Beta-toxin Cn5 is a small, disulfide-rich toxin from the scorpion Centruroides noxius. The site addressed here consists mostly of loops, with a run of leucines and an exposed phenylalanine bordered by a lysine.

Target sequence: KEGYLVNKSTGCKYGCLLLGKNEGCDKECKAKNQGGSYGYCYAFGCWCEGLPESTPTYPLPNKSCS

Starting design, a helical minibinder of 89 residues: DLWDKLMPYVRLAARGDEEAFVREFKRRARIDANFRQFAEQVRDPRLAEFLREAMKRELRERGEVPPGTIDRTVDAFFRLALRVARRLQ

In silico complex, binder last:
Amino acid sequence: KEGYLVNKSTGCKYGCLLLGKNEGCDKECKAKNQGGSYGYCYAFGCWCEGLPESTPTYPLPNKSCS
Amino acid sequence: DLWDKLMPYVRLAARGDEEAFVREFKRRARIDANFRQFAEQVRDPRLAEFLREAMKRELRERGEVPPGTIDRTVDAFFRLALRVARRLQ
């Protein structure tokens, strides 16, 4: 599974400024609570590859970004 | 969240306050390498086109500005960011 990392509390994507390789996005993607393999910045949001199917991605089904 | 750091400049572009945008974005870029490198990405016309469309989508999804102003706000933002990038040379 891959997708935008989402903050479950806010419903928002994890934001980023620089397109491409991004250590912050990669670190968040690989965090224990996410479980991803590789993260990077795409279109102002952190995209994460290799997520468990159980990990939510943006957009959350019942929570808008607020 | 880096988006929250960007919004003050988006709001300046939306208001048409070009001198404030240039002054404040340049100040930020001198002390924050992420903003300086972002300005460099804006100089590439292919990246700028991609980023313009991405910013329009983000503004629609986040509801941070009136929907009817999004296109002109993004146009102003990228025009002004390019101006700053040229002055950082």
């Amino acid at each position: 599974k891959e997708g935008y990392l989402v903050n479950k509390s806010t419903g928002c994507k994890y934001g980023c400024l620089l397109l491409g390789k991004n250590e912050g996005c990669d670190k968040e993607c690989k965090a224990k609570n996410q479980g991803g393999s590789y993260g990077y910045c795409y279109a102002f949001g952190c995209w994460c590859e290799g997520l468990p199917e159980s990990t939510p991605t943006y957009p959350l089904p019942n929570k808008s970004c607020s | 969240d880096l988006w929250d750091k960007l919004m003050p400049y988006v709001r300046l572009a939306a208001r048409g306050d070009e001198e404030a945008f240039v002054r404040e974005f340049k100040r930020r870029a001198r002390i924050d390498a992420n903003f300086r490198q972002f300005a460099e990405q804006v100089r590439d016309p292919r990246l700028a086109e991609f980023l313009r469309e991405a910013m329009k989508r983000e503004l629609r999804e986040r509801g941070e500005v009136p929907p009817g102003t999004i296109d002109r706000t993004v146009d102003a933002f990228f025009r002004l960011a390019l101006r700053v990038a040229r002055r950082l040379q």

At the start, binder helices 1 and 3 cover target L17, while helix 4 runs past target L19, F44 and K13. All structures and outcomes here are computed, and none has been confirmed by experiment.

The first trial changes L to A at binder position 6, and the variant is predicted to engage the target less strongly than the starting design. Binder L6, in helix 1, rests against target L17, which alanine is probably too short to reach. The leucine stays.

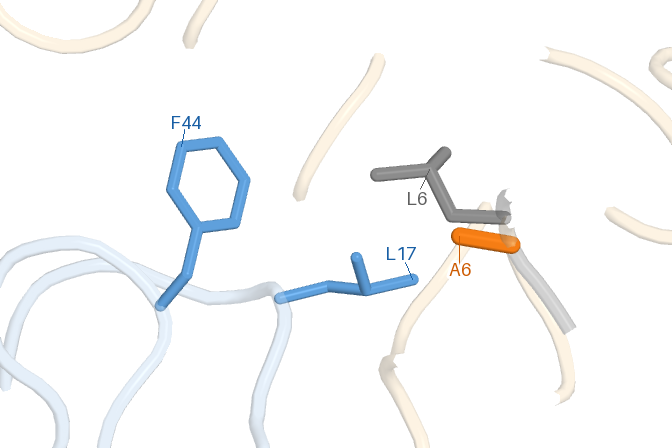
L to A at position 6 near target L17 and F44, with the old side chain gray, the new one orange and target residues blue. Throughout, dashed lines are the polar contacts of just the one model drawn; the discussion ignores those that don't recur across predictions.

Changing Q to L at position 41 and L to I at position 47 probably impairs binding slightly. Binder Q41, in helix 3, lies against target L18 and L19 and hydrogen-bonds to the L19 backbone, while binder L47 only grazes L19. A leucine side chain cannot make that bond, though either substitution could be responsible. Neither is kept.

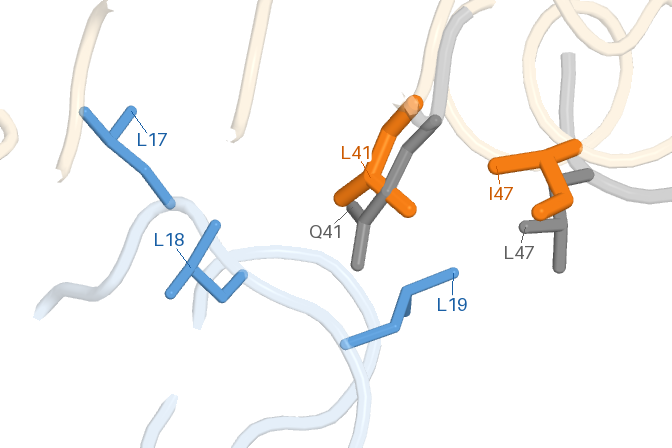
Q to L at position 41 and L to I at position 47, with target L17, L18 and L19.

Compared with the best design so far, the binder carrying N to L at position 34 and M to K at position 55 shows a predicted loss of affinity. Binder N34 only brushes target L17 and L18, whereas M55, in helix 4, sits against target F44. A charge beside that ring may be costly, but the trial does not separate the substitutions, and both are dropped.

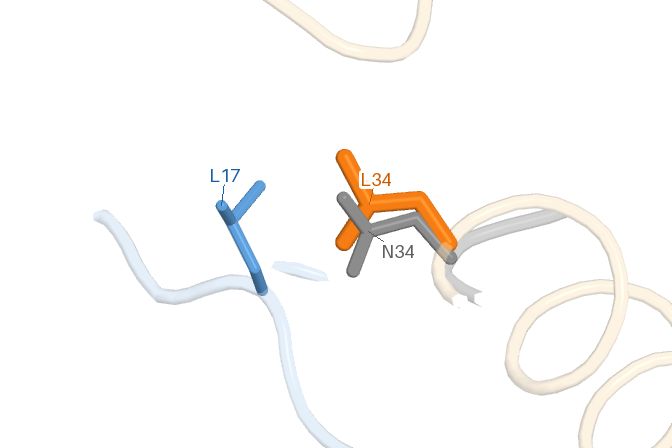
N to L at position 34 near target L17, with the old binder laid onto the new pose.

Per the model, E to I at position 58 probably leaves recognition of the target intact. Binder E58 forms a salt bridge with target K13 and touches F44. Isoleucine cannot keep the bridge, which may be dispensable because binder E61 also pairs with K13. The variant's placement is uncertain, and E58 stays.

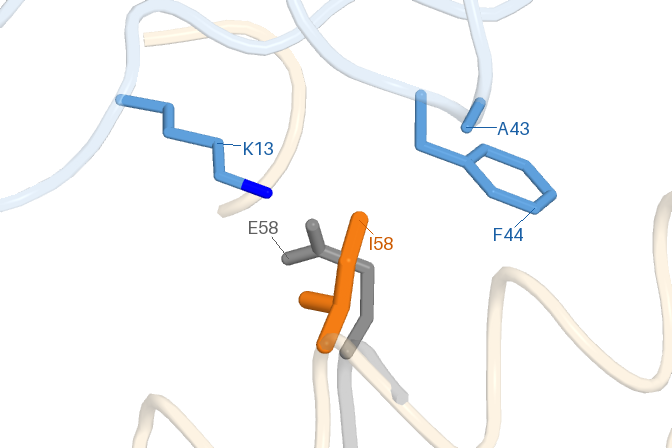
E to I at position 58, with target K13, A43 and F44.

Swap L to K at position 47 and F to M at position 50, and the design ends up a weaker binder in the prediction. Binder F50, in helix 4, spans target L19, Y42 and A43. Methionine may fill that space less well, or lysine may sit poorly beside the nonpolar L19. Both are discarded.

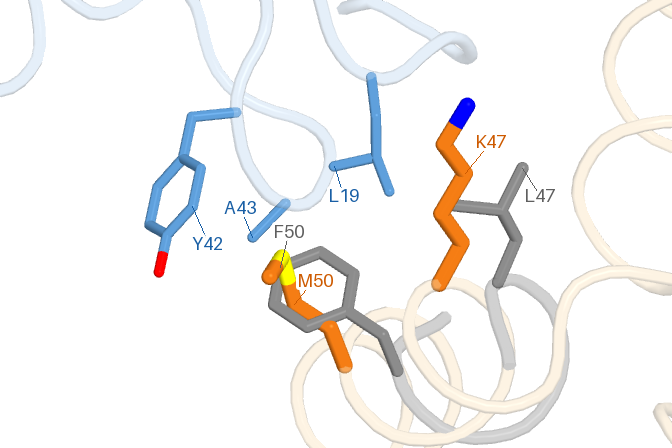
F to M at position 50 and L to K at position 47, with target L19, Y42 and A43.

The variant with Q to I at position 41 is expected to engage the target less strongly than the best design so far. Isoleucine, like leucine earlier, lacks the amide that bonds to the backbone of target L19. Both results suggest that this polar contact is useful even among leucines, and glutamine remains.

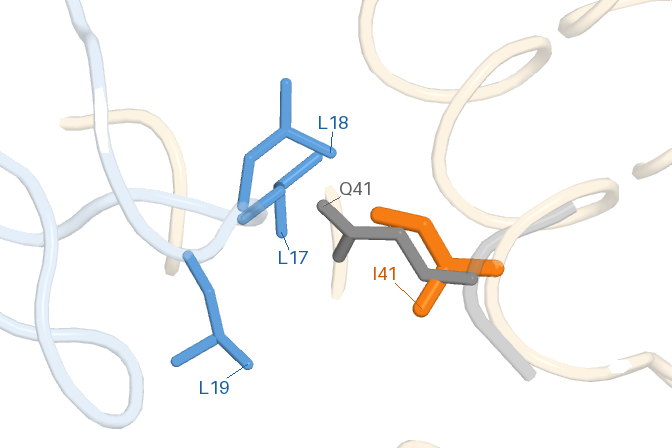
Q to I at position 41, with target L17, L18 and L19.

Changing F to L at position 38 probably impairs binding. Binder F38, in helix 3, touches both target L17 and F44, linking the site's hydrophobic patches. The variant cannot be placed reliably, but leucine is plausibly too small for that role. F38 is retained.

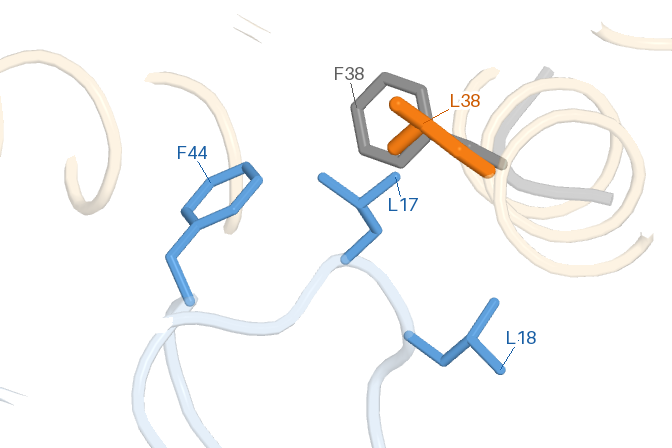
F to L at position 38, with target L17, L18 and F44.

Against the best design so far, still the starting sequence, L to S at position 2 with M to Y at position 55 brings a computed loss of affinity. Serine may lose the cover that binder L2 gives target C16 and L17, or tyrosine may crowd target F44 where flexible methionine fits. Neither goes forward.

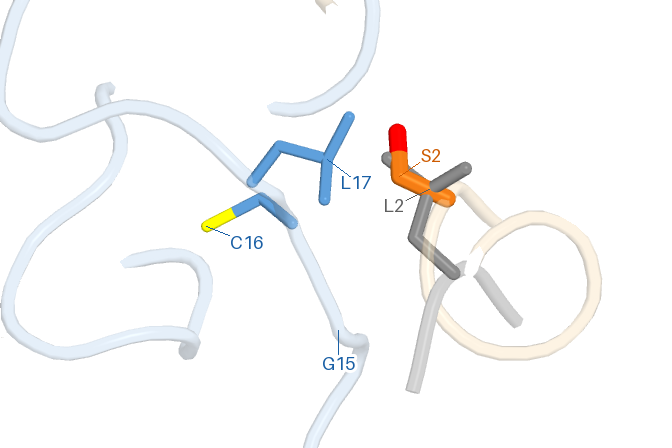
L to S at position 2, with target G15, C16 and L17.

Per the model, L to E at position 2 probably enhances recognition of the target. Glutamate preserves the packing against target C16 and L17 and adds a hydrogen bond to the L17 backbone, a likely source of the gain. Elsewhere, binder R62 reaches target C65 and the K13 backbone, while binder Q41 leaves target L18 and binder E58 leaves target F44. This becomes the best design so far.

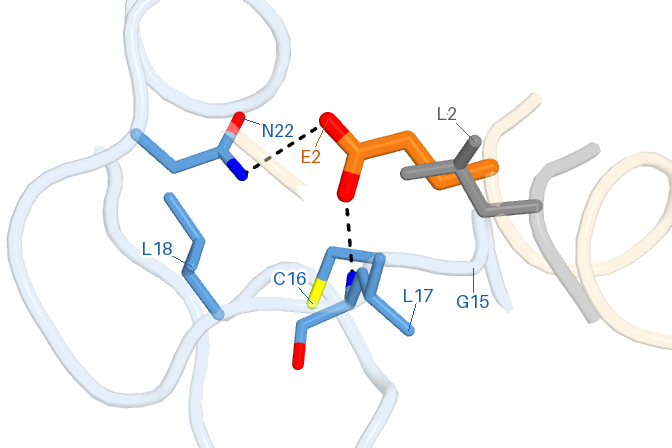
L to E at position 2, with target G15, C16, L17, L18 and N22.

Swap E to L at position 61, and the design is predicted to bind much like the best design so far. Binder E61, in helix 4, pairs with target K13 and hydrogen-bonds to Y58, whereas leucine hardly reaches either. These polar contacts may be worth little because water competes for them. The substitution is not adopted.

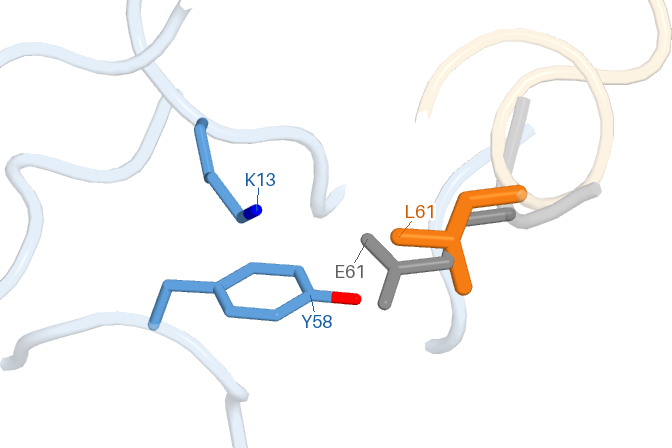
E to L at position 61, with target K13 and Y58.

The variant with N to Y at position 34 and V to A at position 84 is modelled as engaging the target less strongly than the best design so far. Binder N34 rests on target L18, while tyrosine packs against L17 and L18 and hydrogen-bonds to their backbones and to N22. However, binder F38 loses target L17, and binder D1 and R62 lose their bonds to the target backbone. Position 84, in helix 5, makes no lasting target contact, so any effect there is presumably through the fold. Both are set aside.

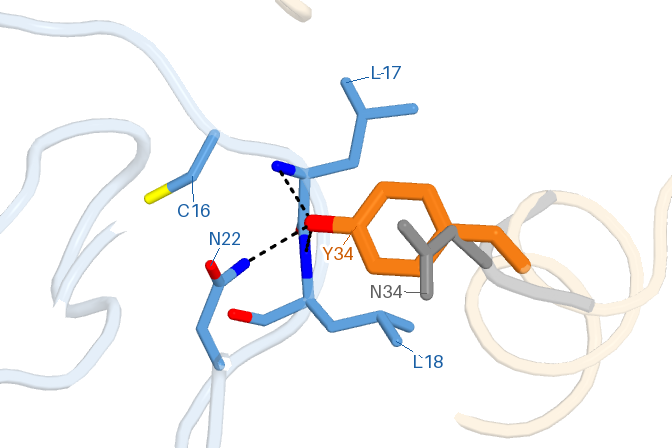
N to Y at position 34, with target C16, L17, L18 and N22.

Relative to the best design so far, the binder carrying P to S at position 67 and R to E at position 87 shows a predicted gain in affinity. Both lie in helix 5 and make no stable contact with the target before or after, so the contacts do not explain the result. Both are carried forward with E2.

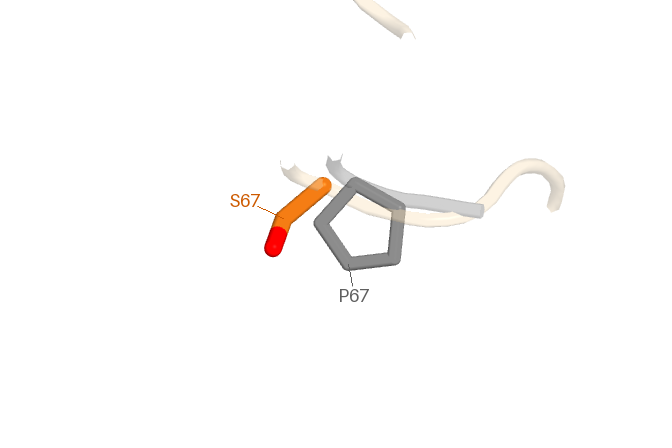
P to S at position 67, with no target residue close enough to be drawn.

Per the model, K to E at position 5 with N to Y at position 34 probably leaves recognition unchanged. Position 5 stays clear of the target, tyrosine repeats its bonds to target L17, L18 and N22, and binder L6 loses target F44. The extra bonds again bring no net gain. This hints that alanine at position 84 contributed to the earlier loss, although the backgrounds differ. Neither substitution is kept.

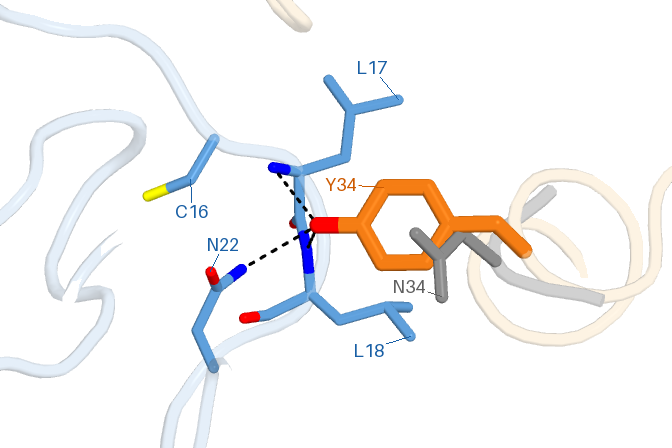
N to Y at position 34, shown beside target C16, L17, L18 and N22.

Changing Q to A at position 37 probably makes no difference to binding. Either side chain touches target L18 from helix 3, which suggests that the amide contributes little. Q37 remains.

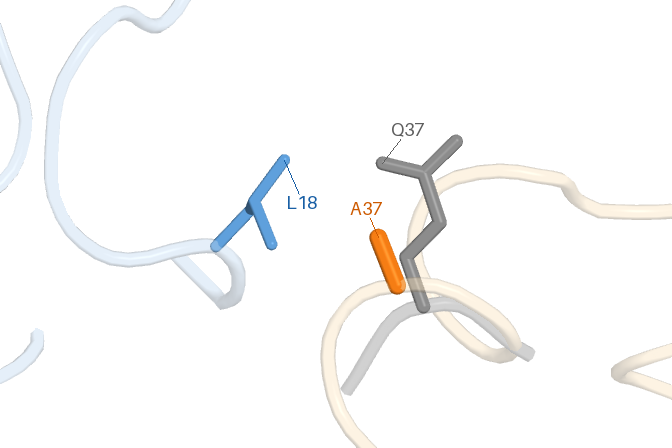
Q to A at position 37, with target L18.

Swap F to W at position 35 and S to E at position 67, and the design ends up a stronger binder by prediction. Tryptophan keeps the contact from helix 3 to target L17 and may cover it more fully, while position 67 remains off the interface. Binder E2 gains a backbone-to-backbone hydrogen bond with target G15, and binder E58 now lies against target K13. Both substitutions are kept, though neither can be credited alone.

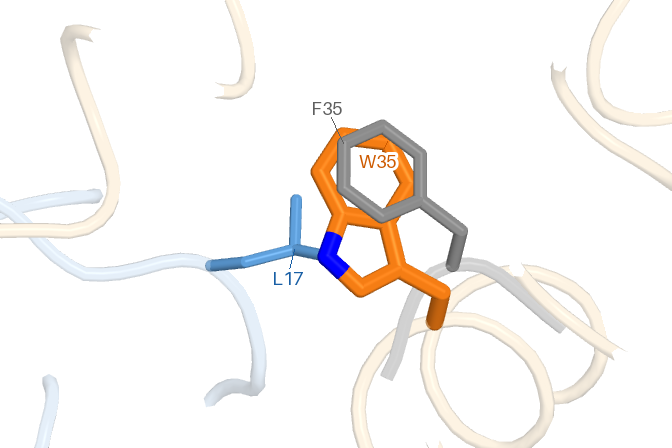
F to W at position 35, with target L17.

The best design overall carries E2, W35, E67 and E87. It is predicted to bind far better than the start, with moderate confidence in its interface.

Final sequence: DEWDKLMPYVRLAARGDEEAFVREFKRRARIDANWRQFAEQVRDPRLAEFLREAMKRELRERGEVPEGTIDRTVDAFFRLALRVARELQ

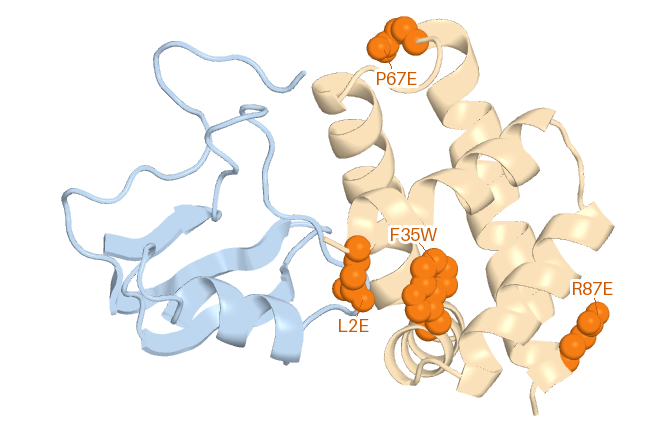
The whole final complex, with the target pale blue, the binder pale orange and the side chains that differ from the start as orange spheres.

The predictions favor a binder that surrounds target L17 and F44 with large hydrophobic side chains. Binder L6 and F38 have the most direct support, since shrinking either alone lowers predicted binding. The evidence for aromatic rings at positions 35 and 50 and methionine at 55 comes only from paired substitutions, and binder W3, L51 and A54 touch target F44 but are untested.

Around this core, the predictions favor polar side chains that bond to the target's loop backbone, namely glutamate at position 2 and glutamine at 41. Position 37 tolerates alanine, and either salt bridge to target K13 can be given up singly. The glutamates in helix 5 accompany predicted gains for reasons that remain unclear. The changes to avoid are smaller side chains in the core, aliphatic residues at position 41 and, less certainly, lysine or tyrosine at position 55.